A lysine set among the isoleucines of the first helix is the most distinctive residue of this site, a positive charge on a largely hydrophobic surface. The target was a transposase zinc-ribbon domain-containing protein from Bacteroidota, possibly just one domain of it, and the binder was a 64-residue minibinder with three helices. Every structure, and every verdict on whether binding rose, fell or held, was computed rather than measured.

Target sequence: MDIINIKGLIMEVVVKDKDNLISDKLLPDYFRMKKIFSKIPNNEFLKELFEDNDKCLEFIANIKWEYGFVCKKCGNTNYCEGKSPFSKRCTKCKHDESAIAHTVFHNCKFPINKAFYIAYHICNQKKQISSYEFARRLSIRQMTCWKFKTKIKNALDKIKELYPDEQKEIEKILNAAREDIKKKLRH

Starting binder: DREIERIVERLKRVLKSGSGDDLEEVRQEFLRLAGKVDPEQAEEAADSAFLLKILVRRKRRREQ

In silico complex, binder last:
């Protein structure tokens, strides 16, 4: 087990704990979303994810399972193709996991590229974008945008309220590590 | 390397039977590790430390 797999172990303990609050169940999904955004290589690729639902689904699935599949029901690591595109099915207990399961996009009833657009802008924009503006940009109903925006915003606001010092501390350490790598890689 | 494996084994023990203070010590080791590794591993270690803080707070609350 390496450092990359340890986060998965800790997230399982967070989710299974009897004292788990509803906001704490959203923390693993938030970290998964944050990781997905960090793997976008450039703005042109980001634009493709906004415009192509299948590319968006594929990208989400590839990042979610980049270190291997683990069945949420039985822990088996072997899989075959599931019912829908980019889904995986456990070969032992036959549980099917879609590309968007255990992400903030879970149960999303509208195109995932549009949900991805909303989530990205809420997480990475300083200025708030209204649900009416999202509806106009994405050509979907305002209530649909409002429900999804509210889901993401509530999770972010709860995280900031409960853990403000920890988030800043982690960001400082990550920035320092990135600067050390840049220093070692100078021409 | 062996340091990461040692920290992981300590984490598993502390999650089962350790105190909130014991878990905080493990969390600090993950933060220290995040400062020593490449950016991808640092991001994973820092995310792990953040999630561990939730568990530290839960353990300490139960100990009151």
């Amino acid at each position: 087990m390496d450092i990359i797999n340890i986060k998965g172990l800790i997230m399982e303990v967070v989710v299974k704990d009897k004292d788990n609050l509803i906001s704490d169940k959203l923390l693993p999904d938030y970290f998964r979303m944050k990781k997905i955004f960090s793997k976008i290589p450039n703005n042109e690729f980001l634009k493709e994810l906004f415009e192509d639902n299948d590319k968006c689904l594929e990208f989400i699935a590839n990042i979610k399972w980049e270190y291997g599949f683990v069945c949420k029901k039985c822990g088996n690591t072997n899989y075959c193709e599931g019912k829908s595109p980019f889904s995986k099915r456990c070969t032992k207990c036959k549980h099917d996991e879609s590309a968007i399961a255990h992400t903030v996009f879970h149960n999303c009833k509208f195109p995932i590229n549009k949900a991805f657009y909303i989530a990205y802008h809420i997480c990475n924009q300083k200025k708030q974008i209204s649900s009416y503006e999202f509806a106009r940009r994405l050509s979907i109903r305002q209530m649909t945008c409002w429900k999804f925006k509210t889901k993401i915003k509530n999770a972010l606001d709860k995280i900031k309220e409960l853990y403000p010092d920890e988030q800043k501390e982690i960001e400082k350490i990550l920035n320092a590590a990135r600067e050390d790598i840049k220093k070692k890689l100078r021409h | 390397d062996r340091e990461i494996e040692r920290i992981v084994e300590r984490l598993k023990r502390v999650l089962k039977s350790g105190s909130g203070d014991d878990l905080e010590e493990v969390r600090q080791e993950f933060l220290r590790l995040a400062g020593k590794v490449d950016p991808e591993q640092a991001e994973e270690a820092a995310d792990s430390a953040f999630l561990l803080k939730i568990l530290v707070r839960r353990k300490r609350r139960r100990e009151q």

The starting design, which served as the first running best, could not be placed on the target with confidence. The Asp47Asn variant removed a negative charge from its third helix, at a position with no known partners. It was predicted to be the weaker binder, and it had no reliable pose either. Asparagine is close to aspartate in shape, so the missing charge may have been the cost.

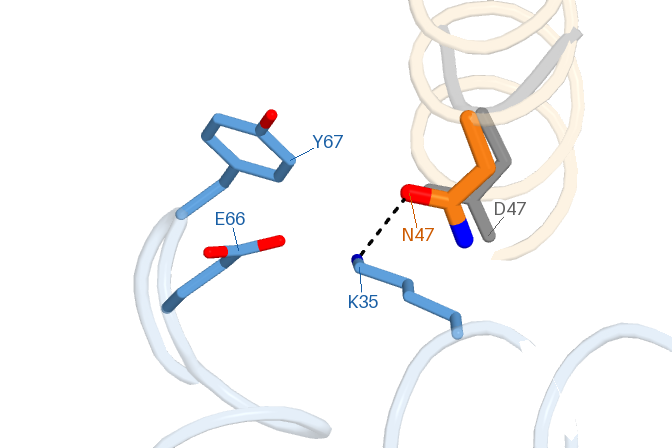
Binder Asp47Asn near target Lys35, Glu66 and Tyr67, with the old binder laid onto the new pose, the old side chain gray, the new one orange and target residues blue. The close-ups each come from a single predicted structure, whose polar contacts are dashed; the text follows the consensus of the predictions, so the two can differ.

Leu31Asp/Leu51Asn put polar side chains in place of leucines in the second and third helices, whose contacts were likewise undefined. The predicted outcome was a loss of affinity, and the placement remained uncertain. Removing hydrophobic surface could have hurt either the interface or the binder's own packing.

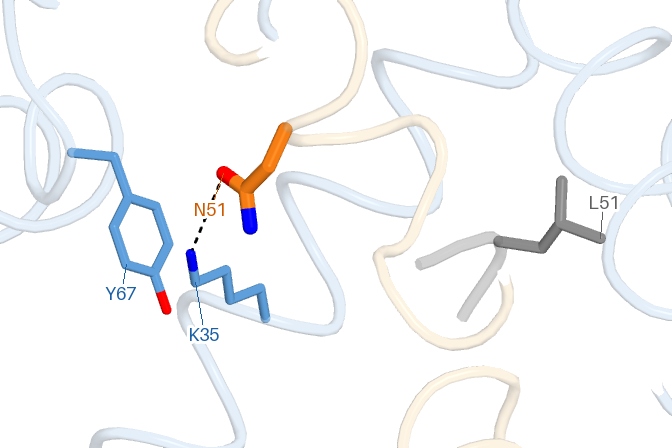
Binder Leu51Asn near target Lys35 and Tyr67, with the old binder laid onto the new pose.

Val8Ala/Phe30Leu trimmed side chains in the first and second helices, again with no established partners. Introducing the pair left the predicted affinity about where it was, and the starting design remained the running best. No dependable pose emerged. Both positions stayed nonpolar, which may be why the change was tolerated.

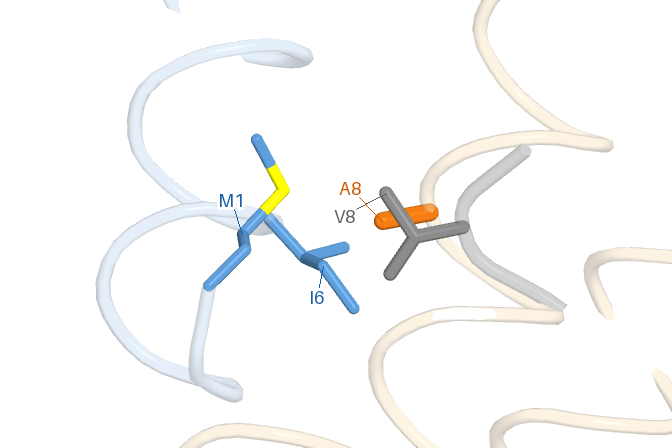
Binder Val8Ala near target Met1 and Ile6.

Leu31Phe/Ala46Asp enlarged a leucine in the second helix and put a charge on the third, where contacts were still unknown. Following these substitutions, the binder was expected to hold the target less tightly. With the pose unresolved, neither the ring nor the carboxylate could be singled out.

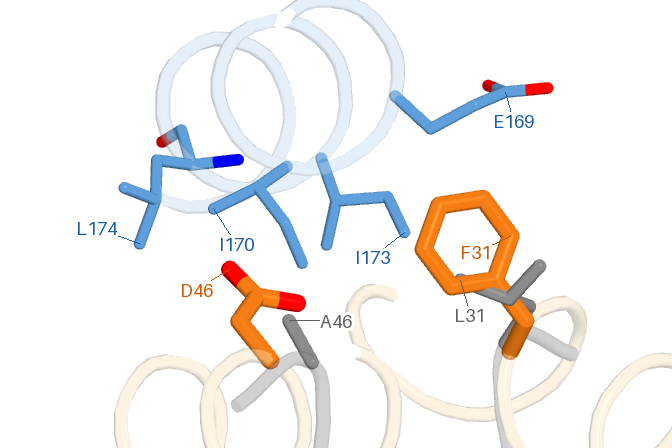
Binder Leu31Phe and Ala46Asp near target Glu169, Ile170, Ile173 and Leu174.

Phe50Met/Leu52Gly/Arg57Lys altered the third helix at positions with no assignable contacts. Grafting them onto the running best loosened its modelled grip, and the binder still found no definite seat. Glycine tends to destabilize helices and was a plausible culprit, though it was not tested alone.

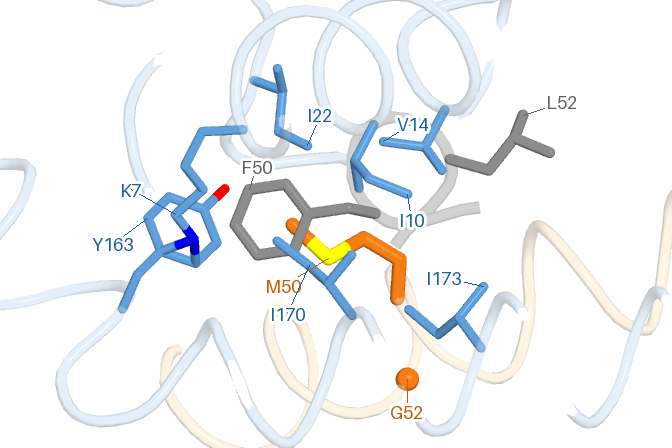
Binder Phe50Met and Leu52Gly near target Lys7, Ile10, Val14, Tyr163 and Ile170.

Ala46Leu/Asp47Phe added hydrophobic bulk at neighboring positions in the third helix, whose partners were also unsettled. The computation suggested a less potent binder, once more without a trustworthy pose. Crowding or the loss of the aspartate's charge could each have been responsible.

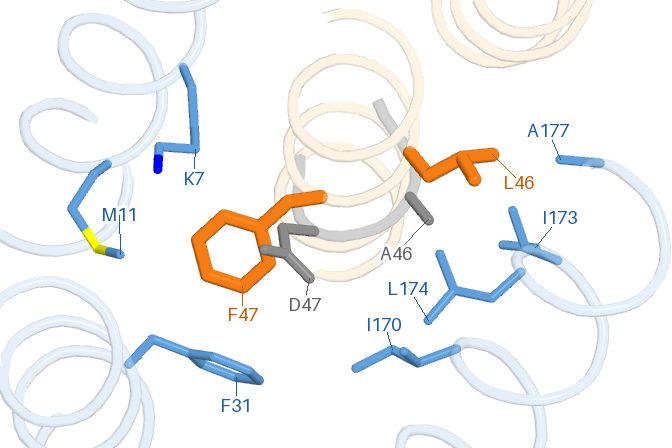
Binder Ala46Leu and Asp47Phe near target Lys7, Phe31, Ile170, Ile173 and Leu174.

The Glu43Asn variant replaced an acid of unknown contacts, early in the third helix, with a shorter, neutral amide. It was predicted to be the stronger binder and became the running best. Now there was a credible pose, in which Asn43 lay against target Leu174 and hydrogen-bonded to target Arg178. The amide probably sat more comfortably beside a leucine than a carboxylate had, while still offering the arginine a partner.

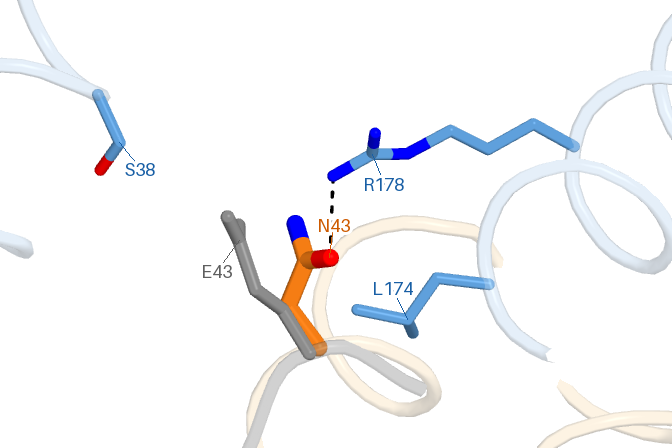
Binder Glu43Asn near target Ser38, Leu174 and Arg178.

Asp47Glu lengthened a side chain that, in this pose, rested on target Lys7 and Phe31 and formed salt bridges with target Lys7 and Lys34. The prediction was a loss of affinity, and the pose became uncertain again. Since glutamate kept the charge and asparagine had kept the size, the position seemed to need both a short reach and a negative charge.

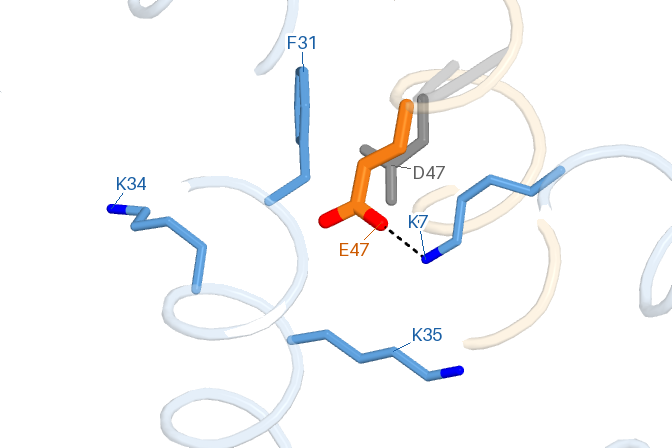
Binder Asp47Glu near target Lys7, Phe31, Lys34 and Lys35.

Next came Ala34Val/Glu44Gln/Leu55Ala. Ala34, in the second helix, had grazed target Ile173 and Ala177. In the third, Glu44 had lain against target Ile3, Ile4 and Lys7, forming a salt bridge with the lysine, and Leu55 had covered target Val13 and Val14. Introducing the substitutions decreased the predicted affinity and left no reliable pose. Giving up the ion pair or the leucine's packing could account for that, but their effects were not separated.

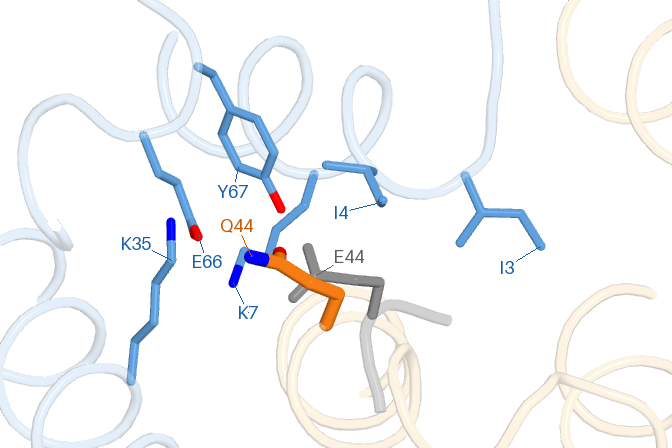
Binder Glu44Gln near target Ile3, Ile4 and Lys7, with the variant laid onto the earlier design's pose.

Leu11Ala shortened a first-helix residue that had leaned on target Ile10. With it, the binder was expected to bind more tightly, and it became the running best. Ala11 now touched target Ile6, and binder Leu15 took over the contact with Ile10. Binder Ile54 gained target Val14 and lost Leu27, while binder Glu44 left target Ile3. The smaller side chain may have let the helices settle into a better fit.

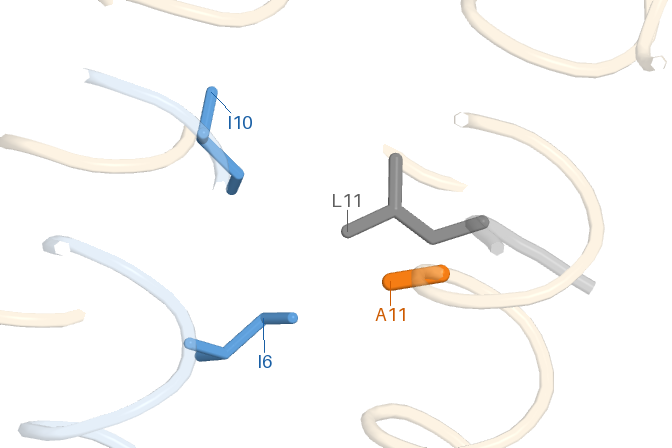
Binder Leu11Ala near target Ile6 and Ile10.

Asp47Arg reversed the charge of the aspartate, which still touched target Phe31 and paired with target Lys7 and Lys34. Grafting it onto the running best greatly loosened the predicted grip, and no convincing pose survived. A long cation facing those lysines would presumably be both repelled and crowded, consistent with the earlier signs that this spot suited a short acid.

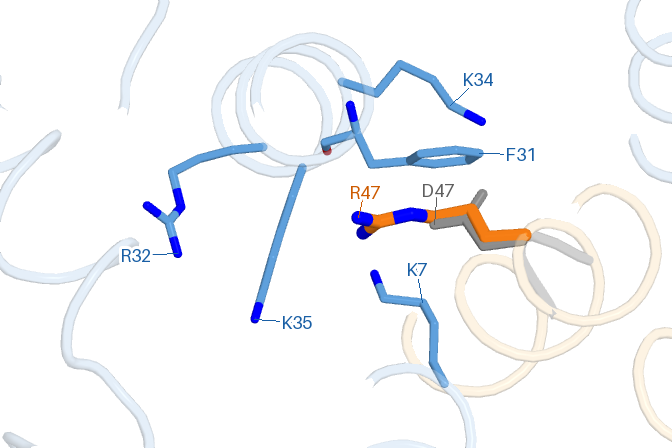
Binder Asp47Arg near target Lys7, Phe31, Arg32, Lys34 and Lys35, with the variant laid onto the earlier design's pose.

Glu40Ala/Gln41Tyr/Phe50Leu again concerned the third helix. Glu40 had formed a salt bridge with target Lys39 and a hydrogen bond with Tyr67, but sat near the like charge of Glu66. Gln41 had touched target Ile3, and Phe50 had lain among target Phe31, Tyr163, Glu166, Gln167 and Ile170. The computation suggested a far more potent binder, and all three substitutions were carried forward.

The pose shifted. Ala40 just brushed the target loop from Tyr67 to Val70, while Tyr41 spread over target Ile3, Ile4 and Val70 and hydrogen-bonded to the backbone of Gly75. Leu50 sat on target Pro28 and Phe31, with a backbone hydrogen bond to Tyr163. Binder Leu15, Val37 and Pro39 picked up target Leu9, Ile3 and Tyr67, respectively, as binder Lys12 lost Leu9 and Asp47 lost Phe31 and Lys34. The tyrosine's broad contact, relief of repulsion at position 40 and a smaller residue at position 50 may all have contributed.

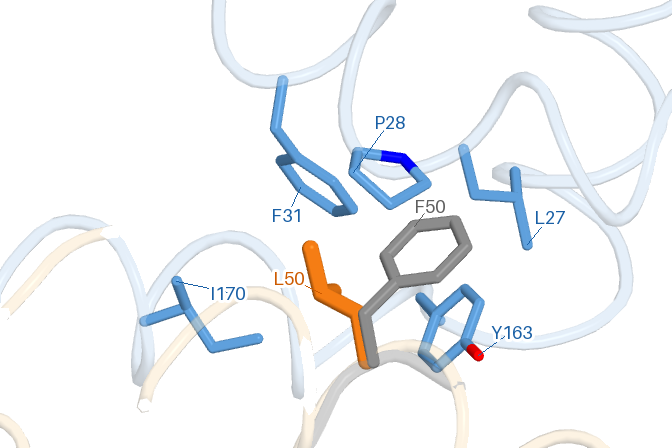
Binder Phe50Leu near target Leu27, Pro28, Phe31, Tyr163 and Ile170, with the old binder laid onto the new pose.

The Glu44Gln variant tested that substitution alone, on a running best in which Glu44 lay against target Ile4 and Lys72 and formed salt bridges with both Lys7 and Lys72. It was predicted to be much the weaker binder, and its placement was no longer secure. Glutamine has nearly the same shape, so the charge between the lysines was very likely what mattered.

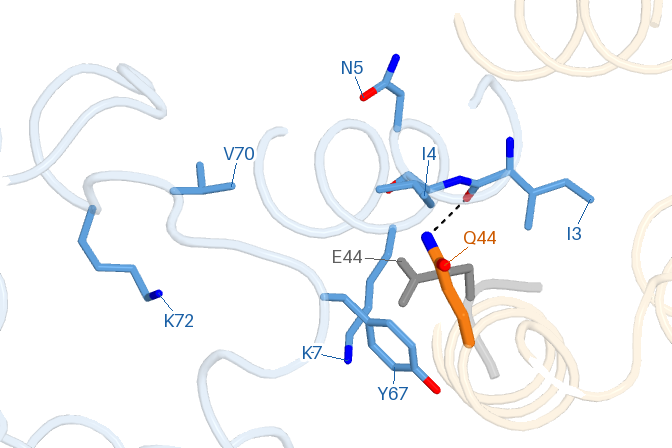
Binder Glu44Gln near target Ile4, Lys7, Val70 and Lys72.

Tyr41Glu exchanged for an acid the aromatic side chain that covered target Ile3, Ile4 and Val70 and reached the backbone of Gly75. The predicted outcome was a large loss of affinity. Glu41 kept only Ile3, and binder Val37, Pro39 and Glu44 lost their packing on target Ile3, Tyr67 and Lys72, respectively. New contacts elsewhere, including binder Leu51 on target Phe31, did not compensate. The tyrosine apparently anchored this end of the helix, on a hydrophobic patch ill suited to a carboxylate.

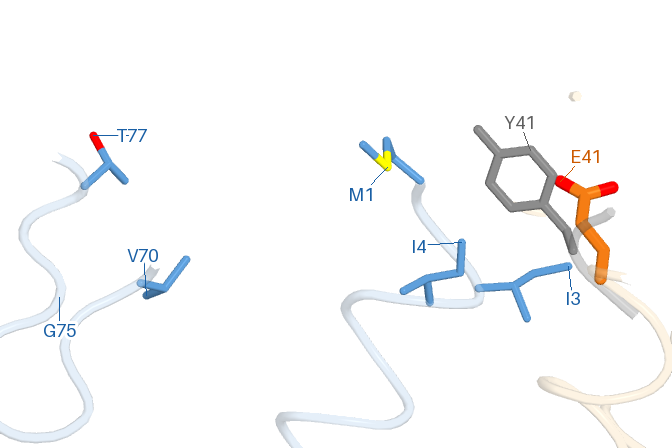
Binder Tyr41Glu near target Ile3, Ile4, Val70 and Gly75.

Glu5Arg reversed a first-helix charge that had sat close to the like charge of target Asp2. Introducing it decreased the computed affinity. Yet Arg5 formed a salt bridge with Asp2, binder Leu15 gained target Val13, and binder Lys53 gained target Glu166. The contacts did not explain the loss, a reminder that an attractive ion pair need not improve the whole complex.

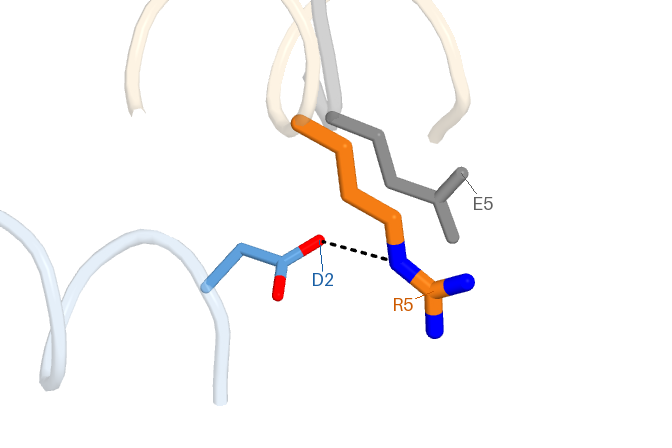
Binder Glu5Arg near target Asp2.

Val8Thr/Leu51Ile made outwardly conservative changes. Val8 had rested on target Asp2 and Ile6, and Leu51 had nestled among target Ile10, Met11, Val14 and Pro28. The binder was then expected to bind far less tightly, and it could no longer be placed reliably. Isoleucine branches nearer the backbone and may have fitted the leucine's pocket poorly, though threonine's hydroxyl beside target Ile6 could share the blame.

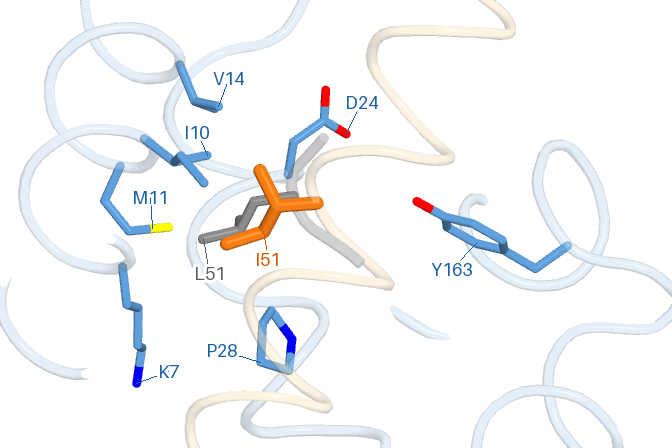
Binder Leu51Ile near target Ile10, Met11, Val14 and Pro28.

Leu31Val/Leu50Phe/Arg58Tyr spanned the second and third helices. Leu31 had touched target Ile173, and Leu50 had sat on target Pro28 and Phe31. Arg58 had lain along target Val14, Asp17 and Asp19, with a hydrogen bond to the Val14 backbone and a salt bridge to Asp24. Grafting these onto the running best sharply loosened its modelled grip and left the pose in doubt. Tyrosine could not have matched the arginine's charge in that acidic region, but a shorter residue at 31 or the ring's return at 50 may also have hurt.

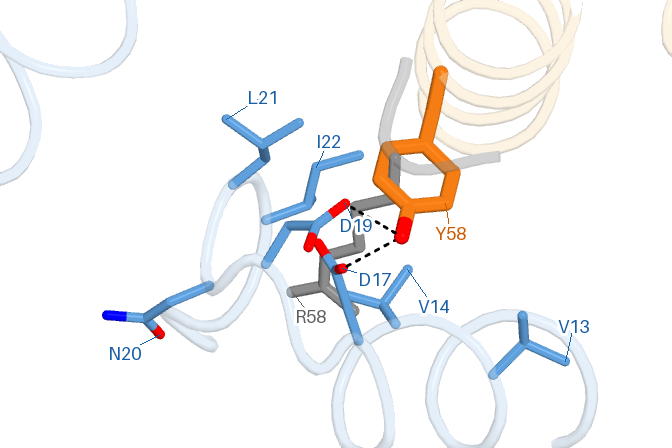
Binder Arg58Tyr near target Val14, Asp17 and Asp19.

Ile4Val/Asp22Glu shortened a first-helix residue that touched target Ile3 and lengthened a second-helix acid with no consistent target contact. The computation suggested a more potent binder, and both substitutions were kept. Val4 still touched Ile3, Glu22 still had no regular partner, and binder Leu50 gained target Leu27. A small repacking, or glutamate's greater helix propensity, might have helped, but the contacts gave no clear explanation.

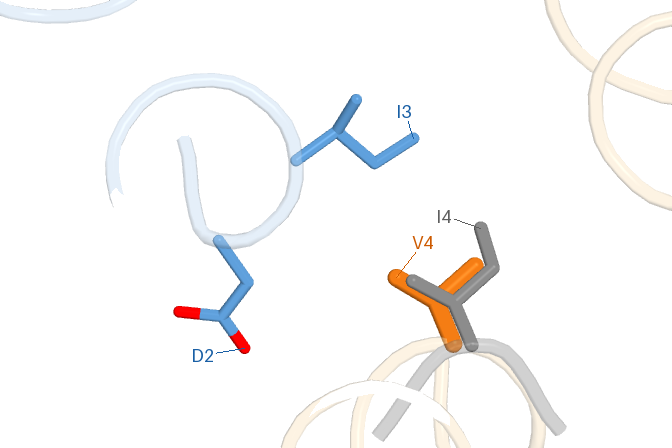
Binder Ile4Val near target Asp2 and Ile3.

That variant was the best overall. It carried Ile4Val/Leu11Ala/Asp22Glu/Glu40Ala/Gln41Tyr/Glu43Asn/Phe50Leu, had a confidently modelled interface, and was predicted to bind far better than the starting design.

Final binder: DREVERIVERAKRVLKSGSGDELEEVRQEFLRLAGKVDPAYANEAADSALLLKILVRRKRRREQ

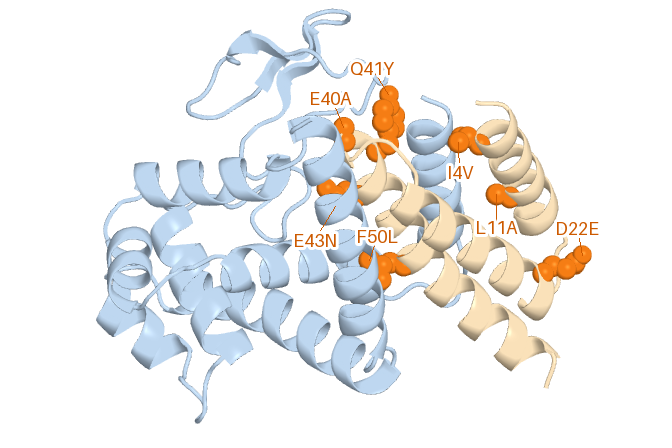
The whole final complex, with the target pale blue, the binder pale orange and the side chains that differ from the start as orange spheres.

Taken together, the predictions favored a binder whose third helix carried most of the interface. The clearest preferences, each tested by single substitutions, were a tyrosine at 41 over target Ile3, Ile4 and Val70, a glutamate at 44 between target Lys7 and Lys72, and an aspartate at 47, finally paired with target Lys7 and Arg32. Asparagine was preferred to glutamate at 43, although its early contacts did not persist in the final model.

Further along, binder Leu50, Leu51, Ile54 and Leu55 covered the hydrophobic surface around target Ile10, Val14, Leu27 and Pro28, and binder Arg58 and Arg62 met target Asp17, Asp19 and Asp24. The case for these residues rested on contacts and combined substitutions, so it was less certain. The first helix added nonpolar contacts along target Ile3, Ile6 and Ile10, with a small alanine favored at 11, and binder Leu31 in the second helix rested on target Ile173.

The predictions argued against neutralizing position 44, against lengthening, neutralizing or reversing the acid at 47, and against an acid at 41 or an arginine at 5. More tentatively, they favored keeping leucine at 50 and 51 and a positive charge at 58.